Biochemist: The target is a DUF971 domain-containing protein from Actinomycetota, or possibly one domain of it: MQSEFHRDGTLRITMSSPHEPSHEPATIDLERDVGLTIVWDDDTVSRFGLEELRVNCPCAECRGLRDQGAAVWPKPTSQQPLRAEGAELVGAWGVSLRWNDGHSTGIYAWDVLRAWGER

The starting minibinder is: QRIRGDVALYMRLYRRLMRYAEAKRRGEADPEEEERLERMFEQALREDPDDNIARLYRMFLRVRAQ

A model of the two together, with the target as the first chain:
């Protein structure tokens, strides 16, 4: 897999080859009213705010809303301020987040989180 | 309130569990690997009662009973 960061701020990611090392998460730390911190196996650190994670939720519903230019969060019934209610590791590939607005369908893949943190 | 996780440990246990589960399905499970995996789960949970690792351990127990 090769990653190319373009000068206009866009990131292009191709599938990694088996010959290149990939970085895996070593620890996560979810502060329920602040955000998510990931320490990677190369000792780099990625930090994400709650709203950033919620608005960019990768589930099909949220992707569809963004594609339509519609708001992902808040909705009229959304409890504010936003809180993360929990996190669950999903297989070897990501973390699922639960939110105080009832949303819980997004699985954040580690390679996606790594690429987001590099922006 | 904070939720902390040792993801590296979780991933090592997850991958070993998946290999064991596949071997068990084929009738090829190694009893020594089974014992080793149980010790690893028990030690991990004794040191830190992590919900994600506990969930993997419950999966291990189900696979072992098959």
């Amino acid at each position: 897999m090769q990653s190319e960061f373009h000068r206009d701020g866009t990131l292009r990611i191709t599938m990694s080859s088996p010959h290149e090392p990939s970085h895996e998460p070593a620890t996560i730390d979810l502060e329920r009213d602040v955000g998510l911190t990931i320490v990677w196996d190369d000792d780099t650190v990625s930090r994400f705010g709650l709203e950033e994670l919620r608005v960019n939720c990768p589930c099909a519903e949220c992707r569809g809303l963004r594609d339509q230019g519609a708001a992902v969060w808040p909705k009229p019934t959304s409890q504010q301020p936003l809180r993360a209610e929990g996190a669950e590791l999903v297989g070897a590939w990501g973390v699922s987040l639960r939110w105080n607005d009832g949303h819980s369908t997004g699985i954040y893949a580690w390679d996606v989180l790594r690429a987001w943190g590099e922006r | 309130q904070r939720i902390r996780g040792d993801v590296a440990l979780y991933m090592r246990l997850y991958r070993r569990l998946m290999r064991y589960a596949e071997a068990k399905r084929r009738g090829e499970a190694d009893p020594e690997e089974e014992e080793r995996l149980e010790r690893m789960f028990e030690q991990a949970l004794r040191e830190d009662p992590d919900d994600n690792i506990a969930r993997l351990y419950r999966m291990f127990l189900r696979v072992r009973a098959q």

Structural biologist: Every structure and binding outcome here is a computer prediction, not a measurement.

Biochemist: The first trial is M11L. What does the methionine touch, and how does leucine compare?

Structural biologist: Met11, in the binder's first helix, rests against Ala92 in a target loop. The substitution is predicted to be helpful. Leu11 keeps that contact and adds the target's Pro25, so its branched, less flexible side chain probably fits better between the two loops. This design becomes the reference, against which we compare what follows.

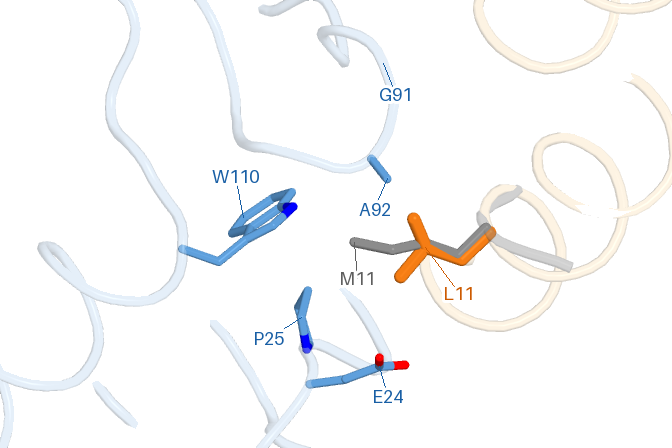
M11L is shown with the old side chain in gray, the new one in orange and the target's residues, including Pro25 and Ala92, in blue. In every panel, a dashed line is a polar contact in that particular model; some don't hold up in repeat predictions, and the text doesn't count them.

Biochemist: What about E47D, in the binder's second helix?

Structural biologist: Glu47 has no lasting contact with the target, and predicted binding is essentially unchanged. Aspartate keeps the negative charge on a shorter side chain and makes no steady contact either. The reference stays as it is.

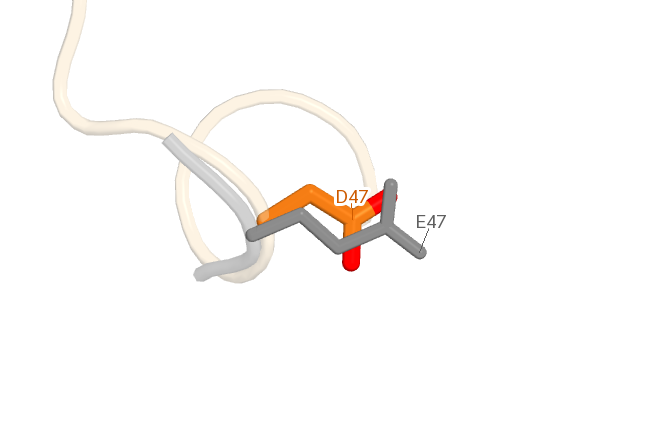
E47D is shown with no target residue near enough to draw.

Biochemist: And the same exchange in its first helix, E22D?

Structural biologist: Glu22 also lies outside the interface. The substitution is predicted to be harmless, presumably because Asp22 has no more hold on the target than glutamate does. It is not carried forward.

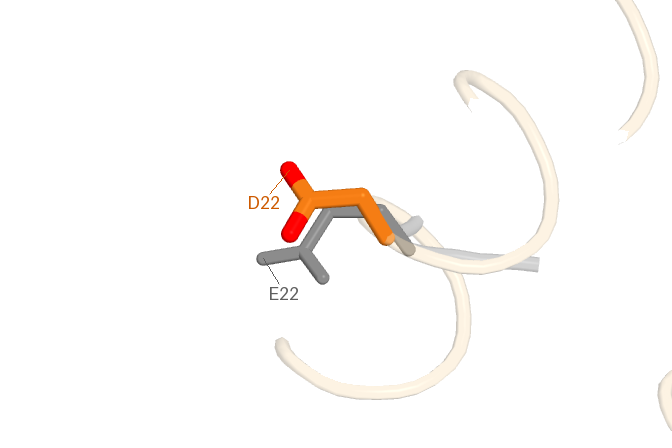
E22D appears without target residues, none being close enough.

Biochemist: How does Y10K fare?

Structural biologist: Tyr10, in the binder's first helix, lies against the target's Leu89 and Gly91 and hydrogen-bonds to the Gly91 backbone. Predicted binding is sharply reduced. The lysine variant has no reliable modelled placement, so I cannot describe its contacts. A flexible, charged chain is probably a poor replacement for a ring that covers nonpolar surface while positioning a hydroxyl. Tyrosine stays.

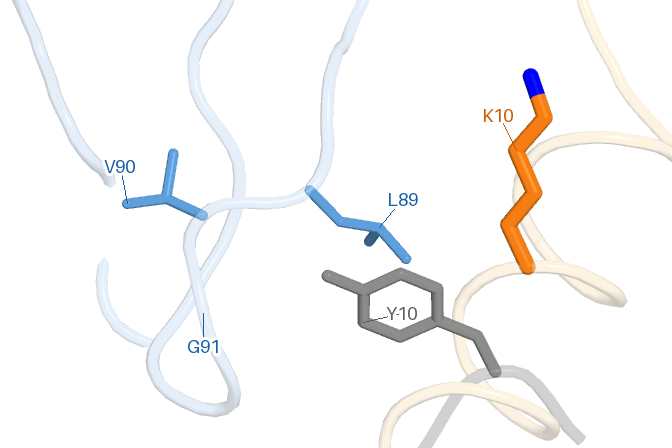
Y10K is shown beside the target's Leu89, Val90 and Gly91.

Biochemist: D6I exchanges an acid for a hydrophobic residue. What happens?

Structural biologist: Asp6, where the binder's strand meets its first helix, only grazes the target's Ala26. This substitution is predicted to be harmful, and we keep aspartate. Ile6 merely brushes Ala26 and Thr27 on the target, so the contacts don't explain the loss. Aspartate often caps the start of a helix, which isoleucine cannot do, but that is conjecture here.

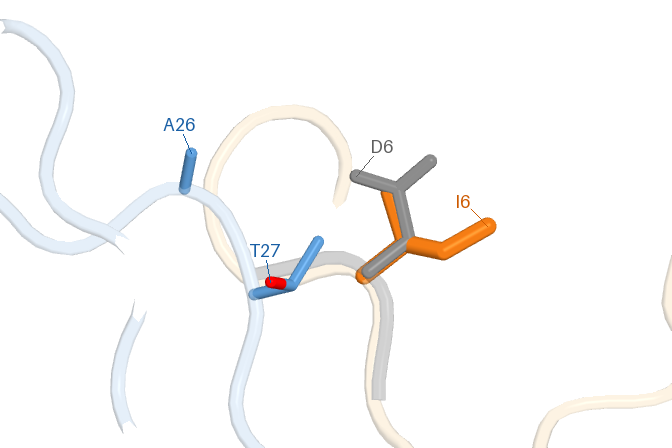
D6I is shown with the target's Ala26 and Thr27.

Biochemist: Next is L61K, in the binder's third helix.

Structural biologist: Leu61 makes no consistent contact with the target. Predicted binding is about unchanged. Lys61 makes none either, which probably explains why the added charge matters so little. The reference keeps leucine.

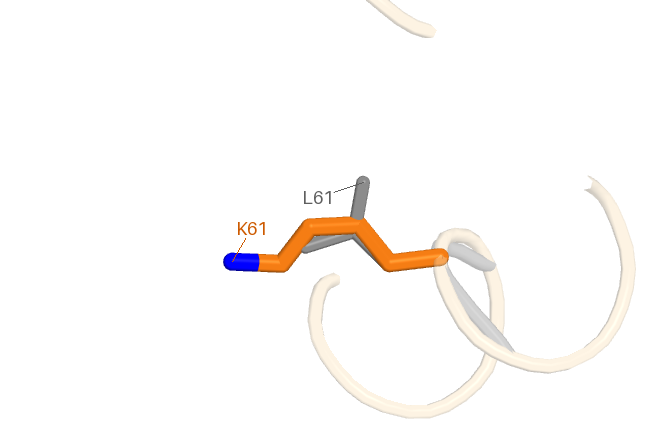
L61K is shown with the old binder superimposed on the new pose and no target residue within drawing range.

Biochemist: What does G5L do?

Structural biologist: Gly5 belongs to the binder's strand and forms a backbone hydrogen bond with Ile28 on a target strand. With leucine, predicted binding is improved. The bond survives, and the new side chain nestles against the target's Ile28 and Leu89, probably covering hydrophobic surface that glycine leaves bare.

Other contacts shift too. The binder's Gln1 gains a hydrogen bond to the target's Arg32, its Leu11 trades the target's Pro25 for Glu24, and its Val7 stops packing against the target's Ala26. The design carrying M11L/G5L is now the reference.

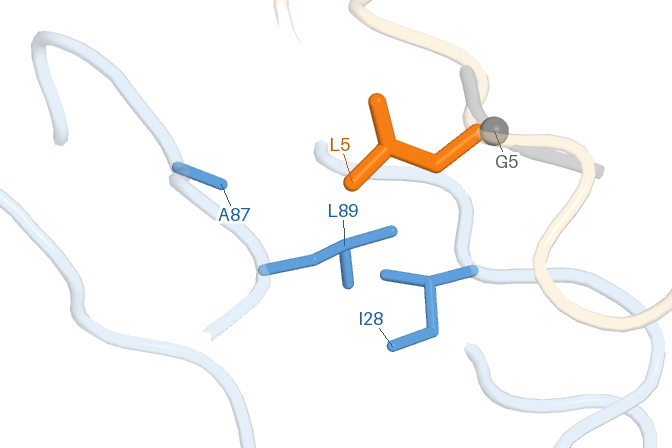
G5L is shown with the target's Ile28, Ala87 and Leu89.

Biochemist: And A8S, early in the binder's first helix?

Structural biologist: Ala8 touches the target's Ala26 and shares a backbone hydrogen bond with it. Serine is predicted to be harmless. The packing goes, as does the extra hydrogen bond from the binder's Gln1 to the target's Arg32, but position 8 keeps its backbone bond, which may be what matters. We stay with alanine.

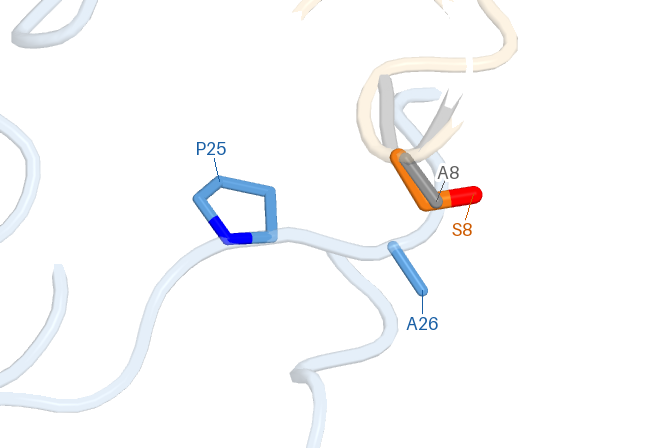
A8S is shown near the target's Pro25 and Ala26, with the old binder overlaid on the new pose.

Biochemist: Suppose that position takes a larger side chain, with A8V?

Structural biologist: We start from the same two contacts between the binder's Ala8 and the target's Ala26. Predicted binding is effectively unchanged. Val8 keeps both, and the binder's Val7 regains its packing against that target alanine. Together with the serine result, this suggests a position that accepts various small residues. The reference is unaltered.

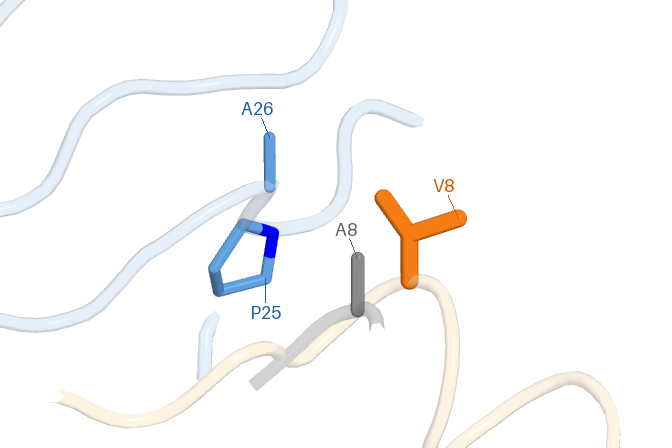
A8V is shown alongside the target's Pro25 and Ala26.

Biochemist: What comes of L11V?

Structural biologist: In the reference, the binder's Leu11 touches the target's Glu24 and Ala92. Valine is predicted to be harmful, so leucine remains. Val11 reaches only Ala92, and the binder also loses the packing of Leu5 against the target's Ile28 and of Ala8 against the target's Ala26. Methionine also touches only Ala92, so leucine's particular shape, branching farther from the backbone than valine, seems best for spanning the two loops.

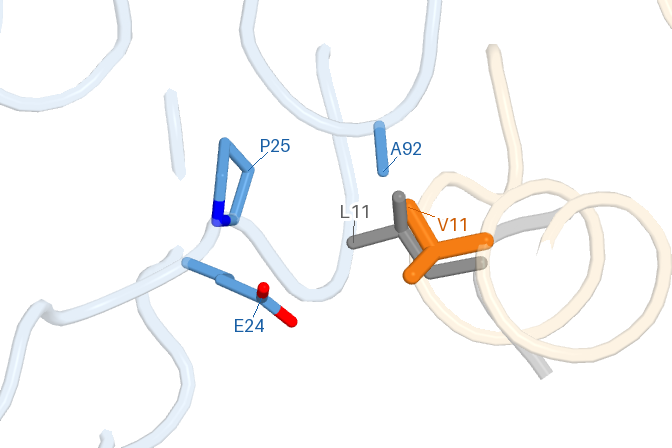
L11V is shown with the target's Glu24, Pro25 and Ala92.

Biochemist: Over in the binder's third helix, what about N52R?

Structural biologist: Asn52 sits against the target's Leu89 and hydrogen-bonds to its backbone. Predicted binding is reduced, and the substitution is dropped. Arg52 loses both contacts and only skims the target's Ala87 and Glu88.

The binder's Ile3 picks up the target's Gly86, but its Tyr10 loses the bond to the target's Gly91. Its Arg55 also loses packing against the target's Glu88 and a bond to the Leu89 backbone. Arginine may be too long for a spot that a short amide fits.

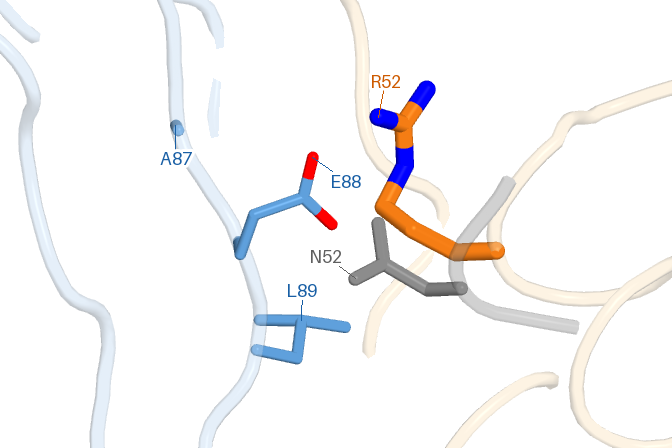
N52R is shown with the target's Ala87, Glu88 and Leu89.

Biochemist: And histidine there, N52H?

Structural biologist: It replaces the same asparagine, bonded to the backbone of the target's Leu89. The substitution is predicted to be harmful. His52 preserves the hydrogen bond and touches the target's Glu88 and Leu89, yet the binder's Arg55 loses its packing and salt bridge with Glu88. Both larger residues disturb Arg55, so I infer that asparagine suits the site partly by leaving its neighbor room. Asn52 stays.

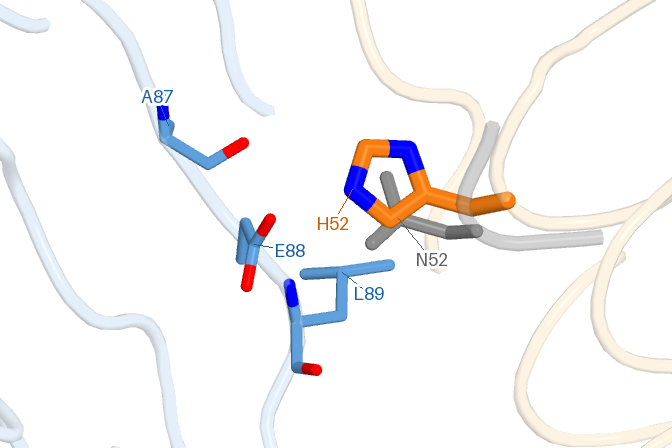
N52H is shown against the target's Ala87, Glu88 and Leu89.

Biochemist: At the binder's amino terminus, what is the effect of Q1N?

Structural biologist: Gln1 leans on the target's Arg32 and makes both a backbone hydrogen bond and an additional one with it. Predicted binding is nearly unchanged. The shorter Asn1 retains only the backbone bond, suggesting that the other contacts contribute little at this chain end. Glutamine remains in the reference.

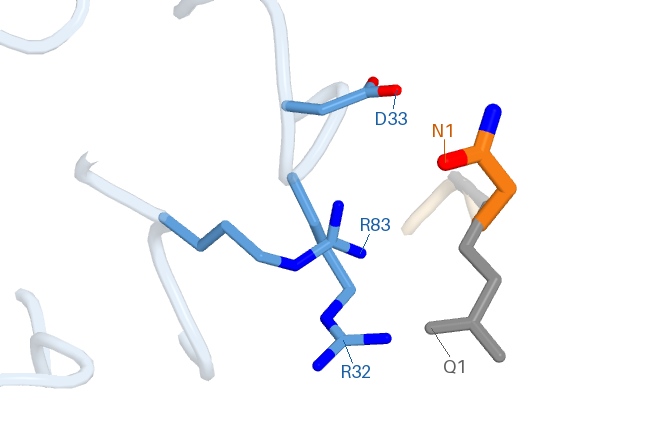
Q1N is shown with the target's Arg32, Asp33 and Arg83.

Biochemist: L5F puts an aromatic ring on the binder's strand. How does that turn out?

Structural biologist: Leu5 contacts the target's Ile28 and Leu89, with a backbone bond to Ile28. Phenylalanine is predicted to be harmless. It keeps all that and also reaches the target's Ala87. Elsewhere, the binder's Tyr10 gains packing against the target's Gly91, while its Val7 loses the target's Trp110. The gains and loss may cancel, or leucine may already cover the useful surface. We keep Leu5.

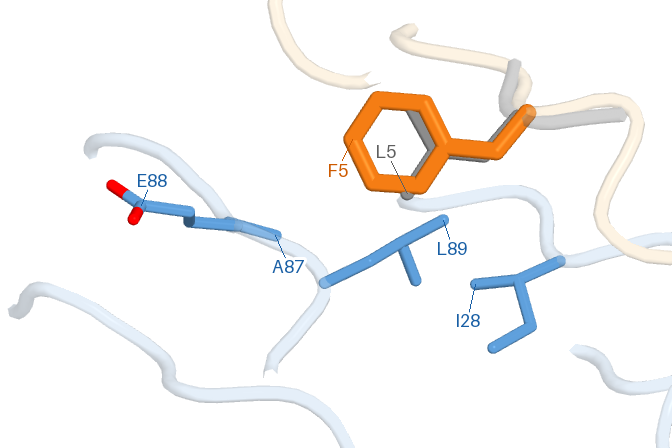
L5F is shown with the target's Ile28, Ala87, Glu88 and Leu89.

Biochemist: What about a negative charge at the binder's first position, Q1E?

Structural biologist: Glutamine there has its packing and hydrogen bonds with the target's Arg32. With glutamate, predicted binding is about unchanged. Despite the opposite charges, Glu1 forms no salt bridge and keeps just the backbone bond, perhaps because a terminal side chain is too mobile. The reference stands.

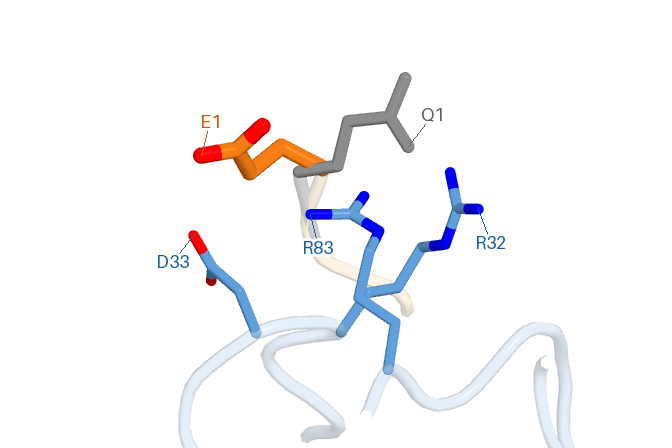
Q1E is shown near the target's Arg32, Asp33 and Arg83.

Biochemist: And R15N, in the binder's first helix?

Structural biologist: Arg15 forms a salt bridge with Glu24 in a target loop. The substitution is predicted to be harmless, though it is not adopted. Asn15 gives up the bridge and has only a glancing contact with the target's Ala92. Salt bridges exposed to water often contribute little, which may be the case here.

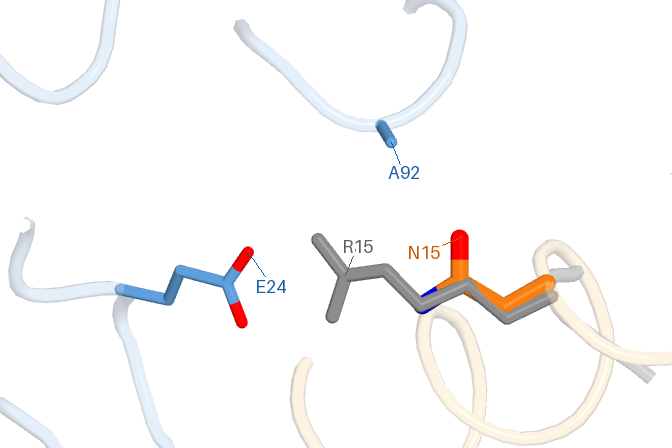
R15N is shown with the target's Glu24 and Ala92.

Biochemist: How does a positive charge at the binder's first position, Q1R, compare?

Structural biologist: Again we replace the glutamine that lies against the target's Arg32 and bonds to it. Predicted binding is much the same. Arg1 keeps the backbone bond, although it brings a like charge close to that target arginine. All the variants here share that bond, so the side chain appears to matter little. Gln1 stays.

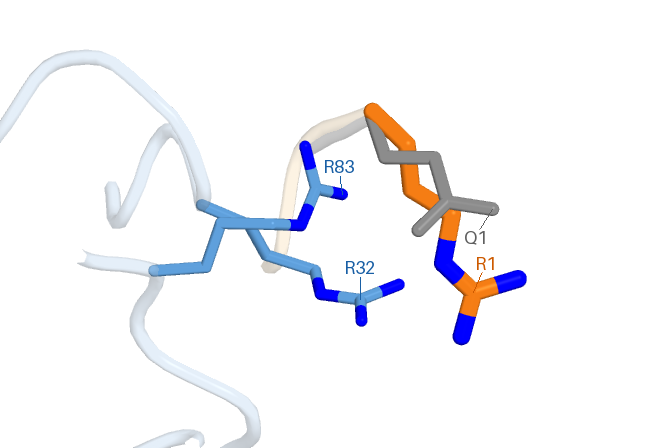
Q1R is shown beside the target's Arg32 and Arg83.

Biochemist: What happens with Y10R?

Structural biologist: In the current reference, the binder's Tyr10 rests on the target's Leu89 and hydrogen-bonds to the backbone of its Gly91. Arginine is predicted to be very harmful. No trustworthy binding arrangement emerges, so there are no new contacts to read. Arginine can donate hydrogen bonds, but its charge and flexibility probably suit this nonpolar patch poorly. We retain tyrosine.

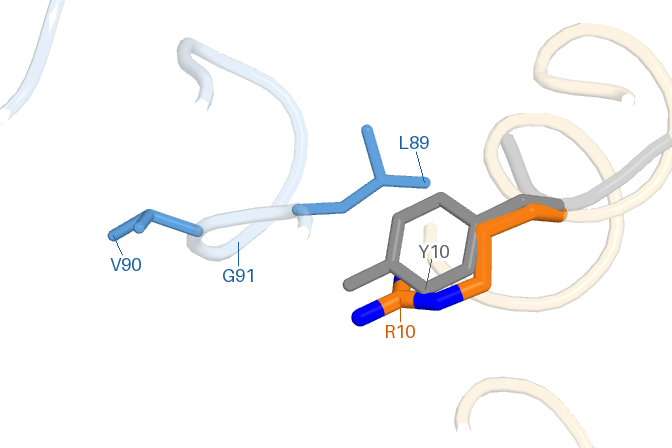
Y10R is shown with the target's Leu89, Val90 and Gly91.

Biochemist: And Y10K, now that the binder has Leu5?

Structural biologist: It removes the same tyrosine contacts with the target's Leu89 and Gly91. Predicted binding is greatly reduced, again without a dependable modelled complex. The extra packing from the binder's Leu5 apparently cannot compensate, so tyrosine is kept.

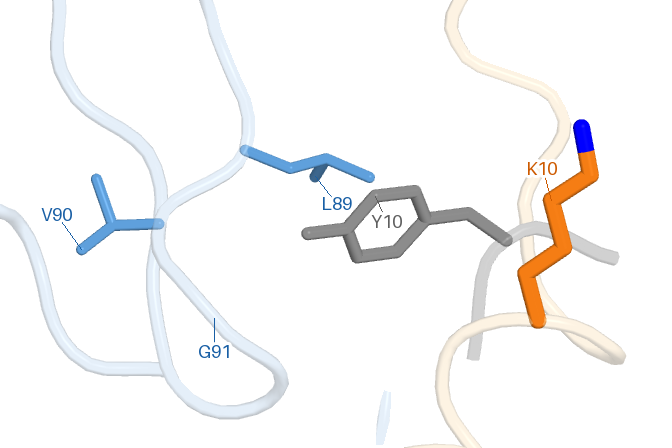
Y10K is shown next to the target's Leu89, Val90 and Gly91.

Biochemist: Which design is best overall?

Structural biologist: The one carrying G5L/M11L. Its predicted binding is improved over the start, and its interface is modelled with confidence. The sequence is: QRIRLDVALYLRLYRRLMRYAEAKRRGEADPEEEERLERMFEQALREDPDDNIARLYRMFLRVRAQ

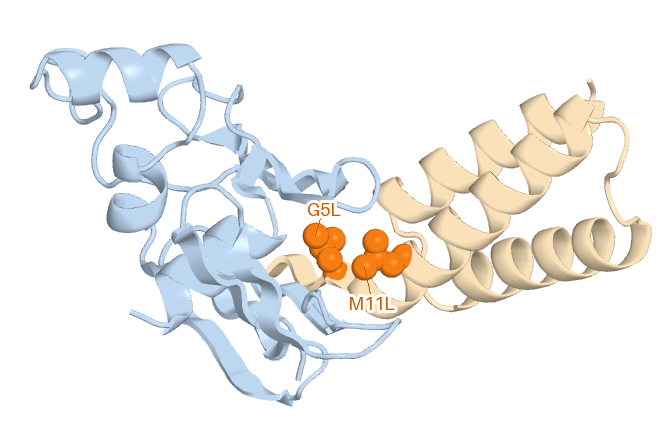
The whole final complex shows the target in pale blue and the binder in pale orange, with side chains that differ from the start as orange spheres.

Biochemist: So what does this target want from a binder?

Structural biologist: The predictions favor a binder whose backbone pairs with the target's Ala26, Ile28, Leu30 and Arg32, supported by hydrophobic packing. At binder position 5, leucine or phenylalanine covers the target's Ile28 and Leu89. At position 11, leucine does better than methionine or valine beside the target's Ala92. They also favor the binder's Tyr10, bonded to the target's Gly91, and its compact Asn52, which bonds to the target's Leu89 and leaves room for the binder's Arg55 to pair with the target's Glu88.

The binder's Ile3, Val7 and Tyr14 supply further packing, and its Arg2 and Arg4 form salt bridges with the target's Asp29, Arg2 also with Glu31, though no trial tests them. Binder positions 1, 8 and 15 tolerate the substitutions tried, as do 22, 47 and 61 outside the interface. The predictions argue against isoleucine at binder position 6, valine at 11, arginine or histidine at 52 and, above all, lysine or arginine in place of Tyr10.